User: The target is a LutC/YkgG family protein from Flavobacteriaceae: MKSREKILVSLRAAQSLKIDLPEMNYNRENHFLIEQFTQMATLAGIEVIEVAKTNVSEVLHSIEDNKNIQSSIKGYEEQYPILLNETDLFNKANTPDVFLCEARFGVAENAAMWLDDEVLPFRILAFLPEELIILLSKNQLVPTMDEAYERVEEKDYSYGLFIAGPSKTADIEQTLVTGAQGAKKVSVILTNE

The starting minibinder is: SWSVKIEEYNKGDVVRVSATARTPDGQYAFIEVHFKAKGKKDRKEAKKIAKEIVKLFLKYFLK

Co-folded model of the target and the binder:
């Protein structure tokens, strides 16, 4: 986090001073953002899977055997309907094993991803599933939390959250004793669109 | 042994509560919850809810 982020910040600052080649500098800056996000996501224990957007359904099909998947993503809502409702929030029969959602954007400097109230119609969907799978477009990266705050201040929402969770390794003794809450896993599918 | 830093503040009508967590061997986690709430009473309630969400994050995503 320390020296590598300082280097990337310095490179970005130097590139912002070069206005002679703005398009090439922008493309190089975006490439660095993708690299930085992926490195920070790995440090946070998030599994990163790069996939063409047209192949997302194939990745989901490989997971869906033996798993209850629910999603708030437009286009997947009919296949993976959300079964939670306010009267049965704690009913395990209606709790997904995997919740699939799409982040509004990601933050390169710390791998945070923004999930607002349309992405999370029930806030507990980020926490109750055994696995949270987040789609994120490579084109929806901002470099810093300062720029992230500018982005969210321009939007109409009632609530939202930034998350960069670890892929939680189950505590062997706690898992064996409780069994109820297993390890939580966060995965990111980075798409080209 | 997670080291956790929790920060709270309002920005206008937005309540923000965050937790940054680290281990000595370099594991990292972050959450920041935002609620838009007008008025002091509603912001106080939103802050309580945001803190509960952060506690759920810490409970379910950290050892």
């Amino acid at each position: 986090m320390k020296s590598r982020e300082k280097i990337l910040v310095s490179l970005r600052a130097a590139q912002s001073l070069k206005i002679d080649l703005p398009e090439m500098n922008y493309n190089r800056e975006n490439h660095f953002l993708i690299e930085q996000f992926t490195q920070m996501a790995t440090l946070a224990g998030i599994e990163v899977i790069e996939v063409a957007k047209t192949n997302v359904s194939e990745v989901l099909h490989s997971i869906e055997d033996n798993k209850n998947i629910q999603s708030s993503i437009k286009g997947y809502e009919e296949q993976y309907p959300i079964l939670l409702n306010e009267t049965d929030l704690f009913n395990k029969a209606n709790t997904p094993d995997v919740f699939l959602c799409e982040a509004r954007f990601g933050v390169a400097e710390n791998a945070a991803m923004w999930l607002d109230d349309e992405v999370l119609p029930f806030r507990i969907l980020a926490f109750l599933p055994e696995e949270l799978i987040i789609l994120l477009s490579k084109n929806q990266l901002v470099p810093t939390m300062d720029e992230a705050y500018e982005r969210v201040e321009e939007k109409d929402y009632s609530y939202g959250l930034f998350i960069a969770g670890p892929s939680k390794t189950a505590d062997i003794e706690q898992t064996l004793v409780t069994g109820a809450q297993g390890a939580k896993k966060v995965s990111v599918i980075l798409t080209n669109e | 042994s997670w080291s956790v830093k929790i920060e709270e503040y309002n920005k206008g009508d937005v309540v923000r509560v965050s937790a940054t967590a680290r281990t000595p061997d370099g594991q990292y986690a972050f959450i920041e919850v935002h609620f838009k709430a007008k008025g002091k009473k509603d912001r106080k309630e939103a802050k309580k809810i945001a803190k509960e969400i952060v506690k759920l994050f810490l409970k379910y995503f950290l050892k």

Where do they meet?

Expert: The binder's third strand pairs with the target's Gly160 to Ala164 strand, while its helix lies against the target's Arg123, Phe127 and Pro166. Substitutions are always in the binder, and residues numbered above 63 are always the target's. All structures and binding effects here are computed, not measured.

User: Does His34Tyr weaken or strengthen the binder's grip?

Expert: It weakens the predicted grip greatly. On the third strand, His34 sits against the target's Trp114 and Tyr149 and hydrogen-bonds to Tyr157. Tyrosine loses that bond and the Tyr149 contact, the binder shifts, and both salt bridges to Glu153 break. The larger ring probably fits poorly.

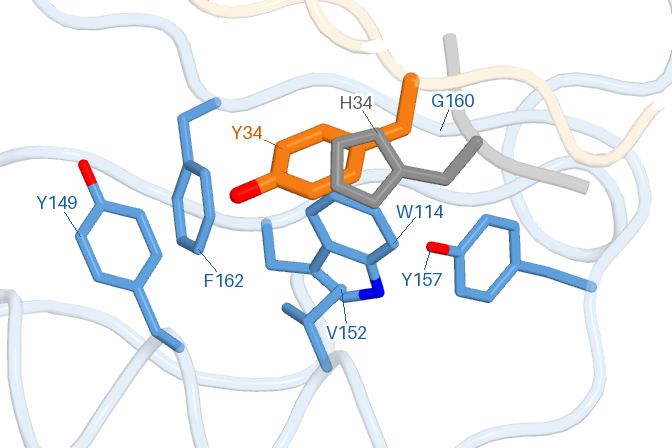
His34Tyr near target Trp114, Tyr149 and Tyr157, with the old side chain gray, the new orange and target residues blue. Here and below, any dashes link polar atoms that lie close in one sampled model; the description keeps to bonds found in a majority of the models.

User: Is Tyr28Pro + Glu32Asp + Tyr60Lys a stronger or weaker binder than the running best?

Expert: Much weaker, by prediction. Pro28 trades the target's Asn110 for its Leu43, while Asp32 and Lys60 keep their predecessors' partners. Yet the binder shifts, and its Arg16 loses the Glu153 salt bridge. No single substitution can be blamed.

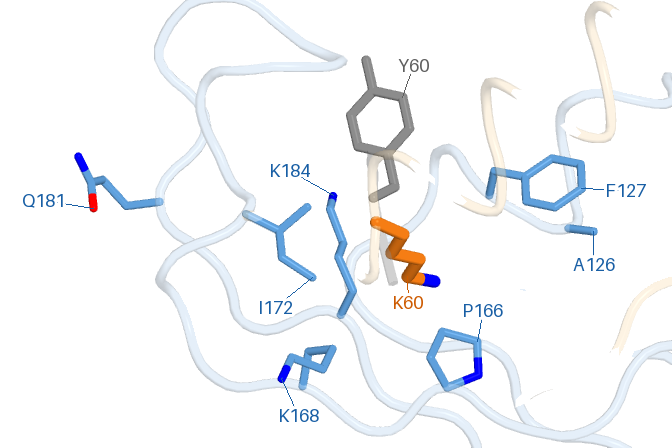
Tyr60Lys near target Phe127 and Lys184.

User: Does the Arg22Val variant bind less well?

Expert: No, it is predicted to bind about as well. Neither side chain at this second-strand position makes steady contact with the target.

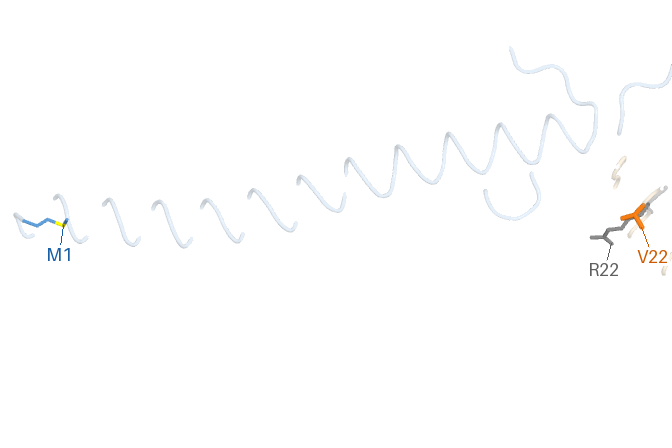
Arg22Val with target Met1.

User: What consequence does Glu32Lys + Val33Leu + Phe61Asn have?

Expert: Predicted binding becomes far weaker, with no reliable placement of the binder. Glu32 hydrogen-bonds to the target's Tyr149, Val33 grazes Leu161, and Phe61 nestles among Phe127, Pro166 and Val186. Reversing a charge or putting a polar group in that hydrophobic patch could each be costly.

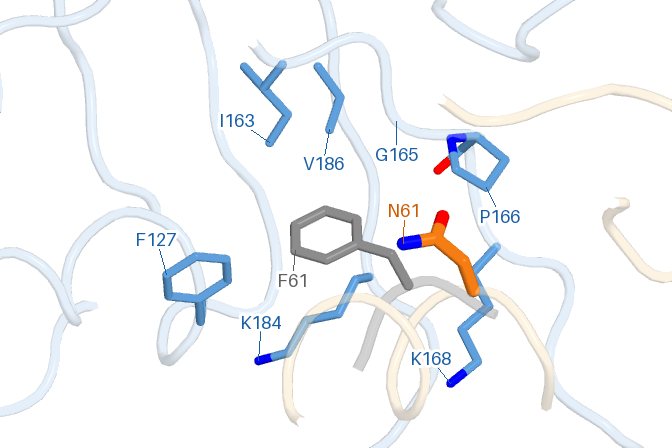
Phe61Asn, laid onto the earlier pose, near target Phe127, Pro166 and Val186.

User: What is the expected effect of Arg22Asn?

Expert: Essentially none. Asparagine also has no steady target partner, suggesting this position matters little to the interface.

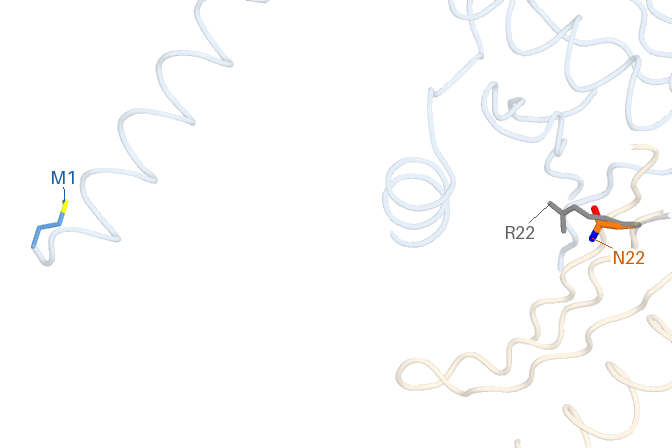
Arg22Asn with target Met1.

User: Should I expect Gln27Arg + Lys36Gly + Tyr60Phe to boost binding?

Expert: No, expect a decline. Position 27 still only brushes the target's Leu43. Gly36 gives up lysine's contact with Tyr157 and hydrogen bond to the Lys155 backbone, while Phe60 moves from Lys184 toward Thr169 and Gln181. Their separate effects are unknown.

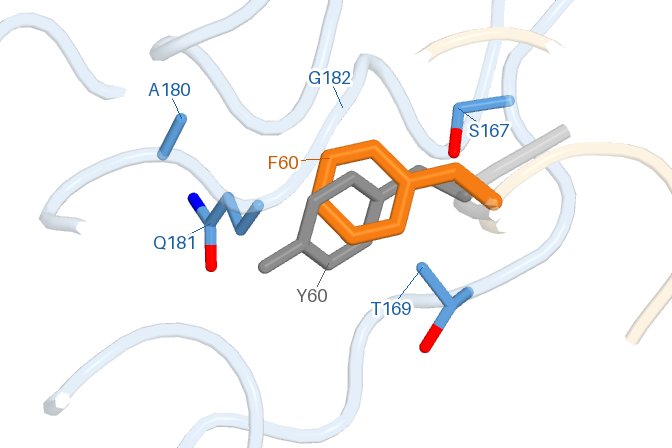
Tyr60Phe, with the old binder laid onto the new pose, near target Thr169 and Gln181.

User: Does Tyr28Pro + Glu32Asp + Lys63Asn weaken or strengthen the grip?

Expert: It weakens the predicted grip sharply, leaving no dependable docking. The binder's terminal Lys63 hardly contacts the target, so suspicion falls on the pair shared with round two. Aspartate may be too short to serve Tyr149 well, but proline could also contribute.

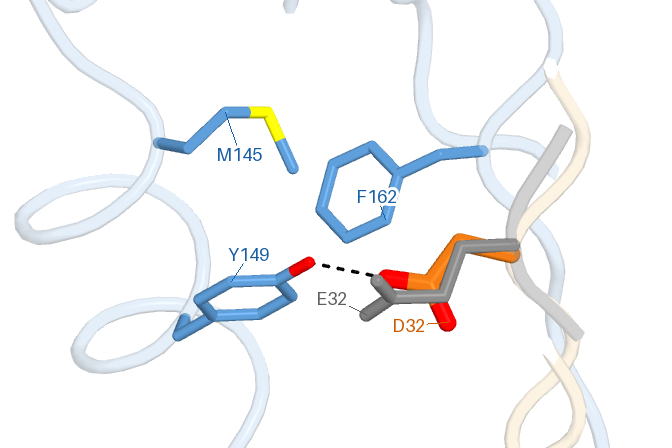
Glu32Asp near target Met145, Tyr149 and Phe162.

User: Is the Tyr60Arg variant stronger or weaker than the running best?

Expert: Neither, it is predicted to be about on par. Arginine rests against the target's Lys184 as tyrosine does, so this helix position apparently needs no aromatic ring.

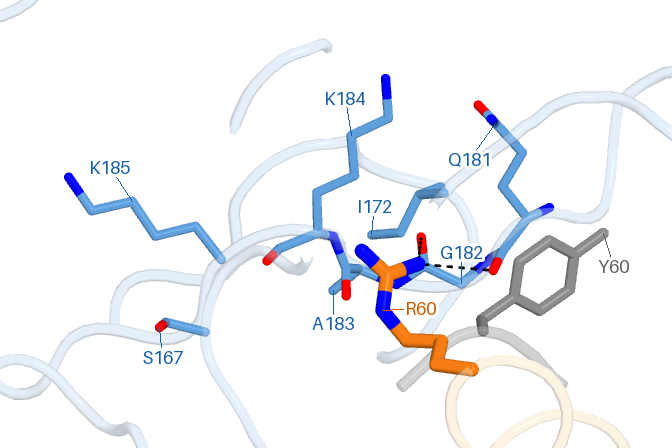
Tyr60Arg, with the old binder laid onto the new pose, near target Gln181 and Lys184.

User: Does the Tyr28Phe variant bind less well?

Expert: No, about as well in the model. The ring keeps the target's Ala44 and Asn110 and adds its Met40 and Leu43, while binder Tyr60 leaves Lys184. The hydroxyl seems dispensable.

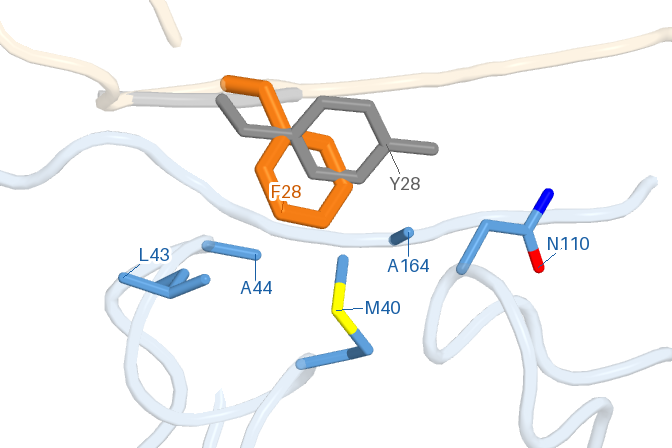
Tyr28Phe near target Met40, Leu43, Ala44 and Asn110.

User: What consequence does Ile53Met have?

Expert: Predicted binding becomes stronger, and this variant becomes the running best. Both side chains reach from the helix to the target's Arg123 and Phe127, so the partners alone don't explain the gain. Flexible, unbranched methionine may settle against them more snugly.

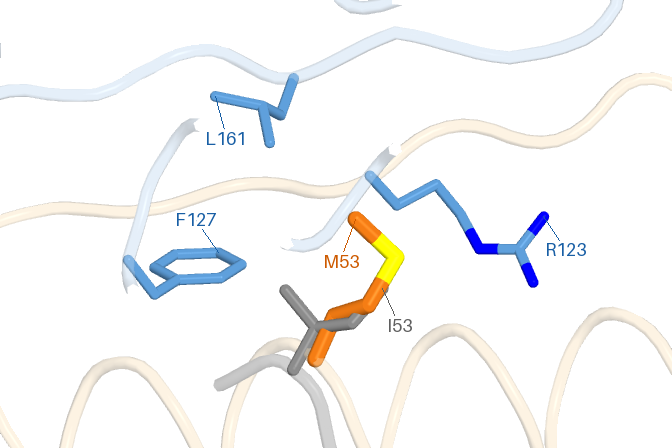
Ile53Met near target Arg123, Phe127 and Leu161.

User: What is the expected effect of Arg22Met + Phe30Asp + Glu32Tyr?

Expert: It is expected to diminish binding greatly. Met22 stays clear of the target. Asp30 loses phenylalanine's packing with Ala112, Met145 and Phe162, and Tyr32 loses the Tyr149 hydrogen bond. The binder shifts and both Glu153 salt bridges go. A charge probably suits that hydrophobic surface poorly, though its effect isn't isolated.

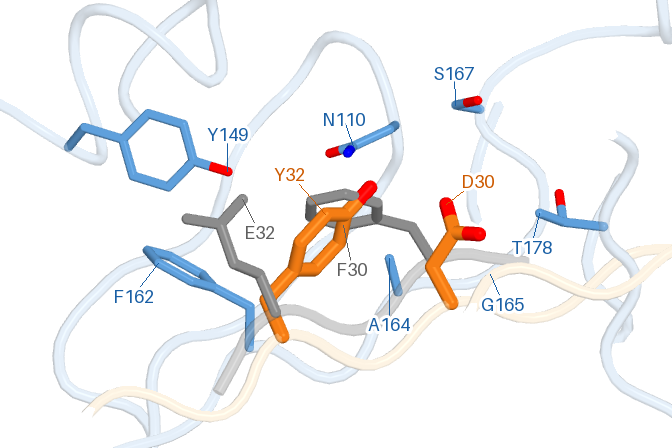
Glu32Tyr and Phe30Asp near target Tyr149, Phe162 and Ala164.

User: Should I expect Ile31Tyr + Glu32Gly + Phe35Asn to boost binding?

Expert: No, expect a decline. Tyr31 leaves the target's Phe127 for Ile163 and Gly165, Gly32 keeps only its backbone bond to Phe162, and Asn35 loses phenylalanine's packing on Arg123 and Tyr159. Backbone pairing apparently cannot make up for the lost side-chain contacts.

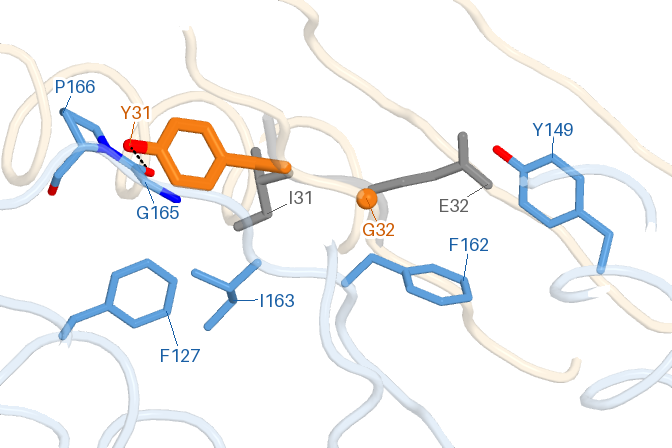
Glu32Gly and Ile31Tyr near target Phe127, Tyr149, Phe162 and Ile163.

User: Does Phe61Tyr weaken or strengthen the grip?

Expert: Neither, the predicted grip is essentially unchanged, so it isn't kept. The ring retains its hydrophobic partners and adds the target's Phe127 and a hydrogen bond to the Ala126 backbone. That bond may merely repay the cost of taking a hydroxyl out of water.

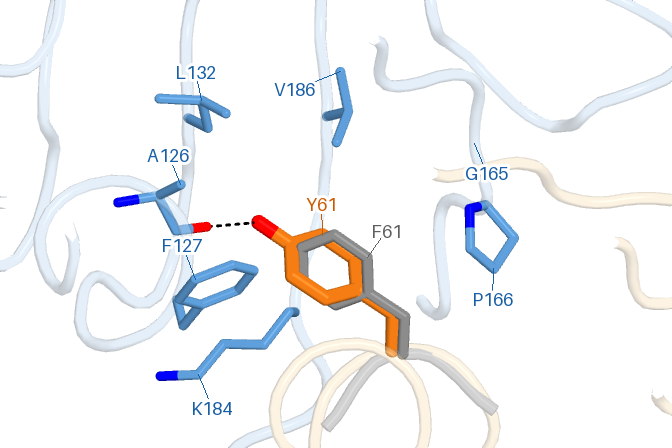
Phe61Tyr near target Ala126, Phe127, Pro166 and Val186.

User: Is the Ile31Ala variant stronger or weaker than the running best?

Expert: Weaker, by prediction. Isoleucine reaches from the pairing strand to the target's Phe127, whereas alanine only skims Leu161 to Ile163. Binder Phe30 also loses Phe162. The small side chain probably leaves a gap.

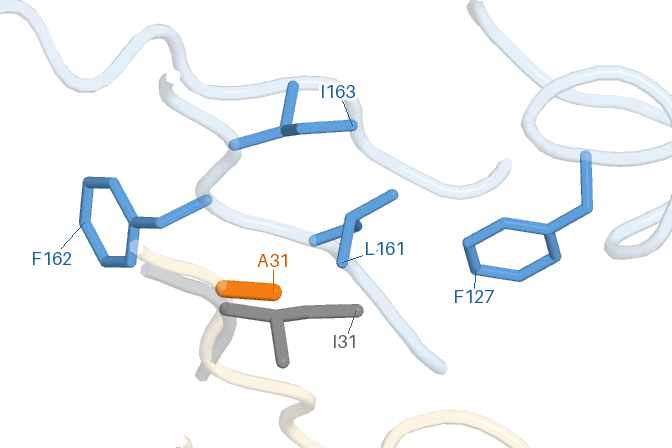
Ile31Ala near target Phe127, Leu161, Phe162 and Ile163.

User: Does Arg16Trp + Leu56Val + Tyr60Leu bind less well?

Expert: No, it is predicted to bind about as well. On the second strand, Trp16 forfeits arginine's salt bridge to the target's Glu153. In the helix, Val56 keeps Phe127 and Leu60 gains it. Either the bridge matters little or the other changes offset its loss.

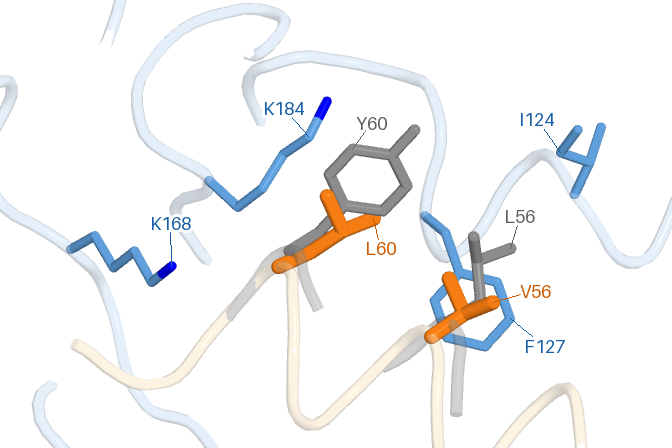
Tyr60Leu and Leu56Val near target Phe127 and Lys184.

User: What consequence does Tyr28Pro + Lys36Pro + Phe61Tyr have?

Expert: Predicted binding becomes stronger, and all three join Met53 in the running best. Pro28 sits against the target's Leu43 and Ala44, and binder Gln27 now hydrogen-bonds to that alanine's backbone. Pro36 keeps Tyr157 but loses lysine's hydrogen bonds, while Tyr61 bonds to the Ala126 backbone. The prolines may stiffen the strand's ends, but neither is tested alone. Pro28's presence here makes Glu32Asp the likelier culprit in rounds two and seven.

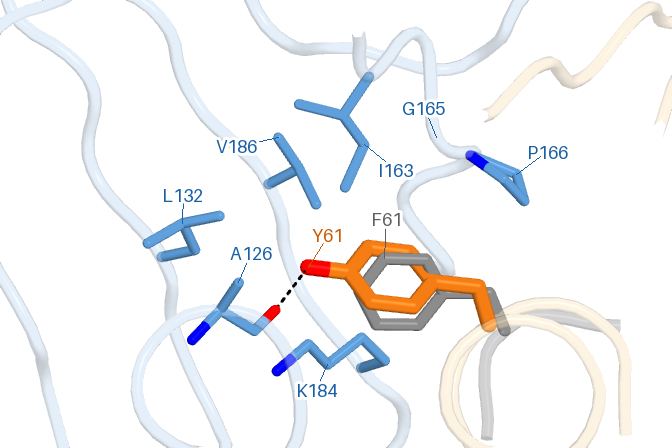
Phe61Tyr near target Ala126, Ile163, Pro166 and Val186.

User: What is the expected effect of Val17Thr?

Expert: It is expected to diminish binding greatly. Neither residue has a steady target contact, yet binder Trp2 loses Pro166, Arg16 loses Tyr149, and Gln27 loses its new hydrogen bond. The cause is unclear, though a polar group on the second strand might disturb the binder's own packing.

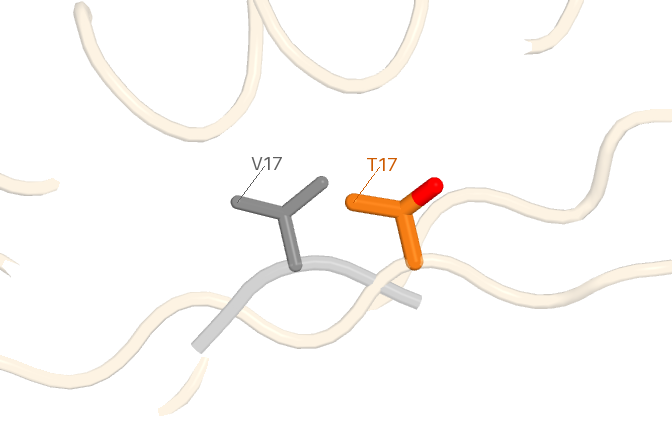
Val17Thr, with the old binder laid onto the new pose and no target residue close enough to draw.

User: Should I expect His34Asp to boost binding?

Expert: No, expect a steep decline, with no credible bound arrangement. Histidine lies among the target's Trp114, Tyr149, Tyr157 and Phe162. A short, charged side chain probably cannot fill that aromatic pocket and is costly to bury.

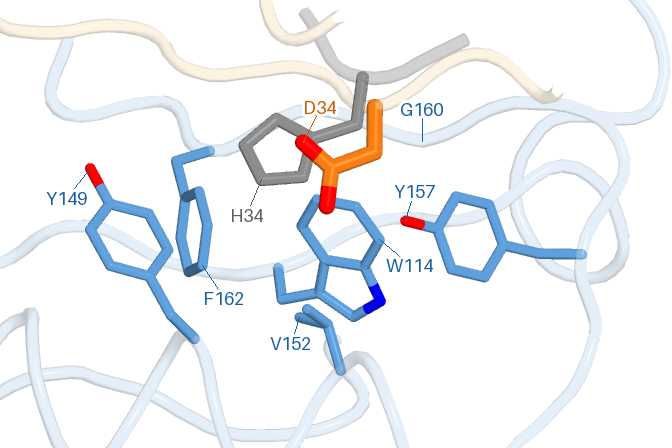
His34Asp, laid onto the earlier pose, near target Trp114, Tyr149, Tyr157 and Phe162.

User: Which design comes out best overall?

Expert: The one carrying Tyr28Pro + Lys36Pro + Ile53Met + Phe61Tyr, which has a confidently modelled interface and is predicted to bind better than the start: SWSVKIEEYNKGDVVRVSATARTPDGQPAFIEVHFPAKGKKDRKEAKKIAKEMVKLFLKYYLK

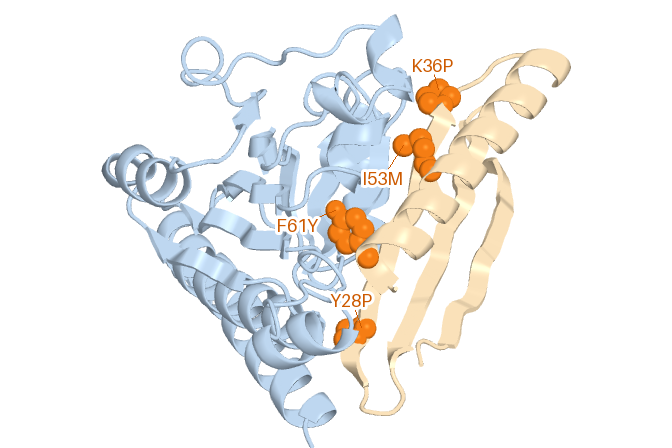
The final complex, with the target pale blue, the binder pale orange and side chains that differ from the start as orange spheres.

User: What does this target want from a binder?

Expert: The predictions favor a strand paired with the target's Gly160 to Ala164, with His34 in the aromatic pocket and Ile31 reaching Phe127. They also support Phe30 against Met145 and Phe162, and Glu32 bonded to Tyr149, although these two change only in combinations. On the helix, they favor methionine at 53, against Arg123 and Phe127, and an aromatic ring at 61, beside Pro166 and Val186. Prolines at 28 and 36 are favored as a set with Tyr61, while binder positions 22 and 60 appear tolerant.

They argue against tyrosine or aspartate at 34, shrinking Ile31, replacing Glu32, and putting a charge at 30. They also favor keeping Val17, even though it makes no steady contact with the target.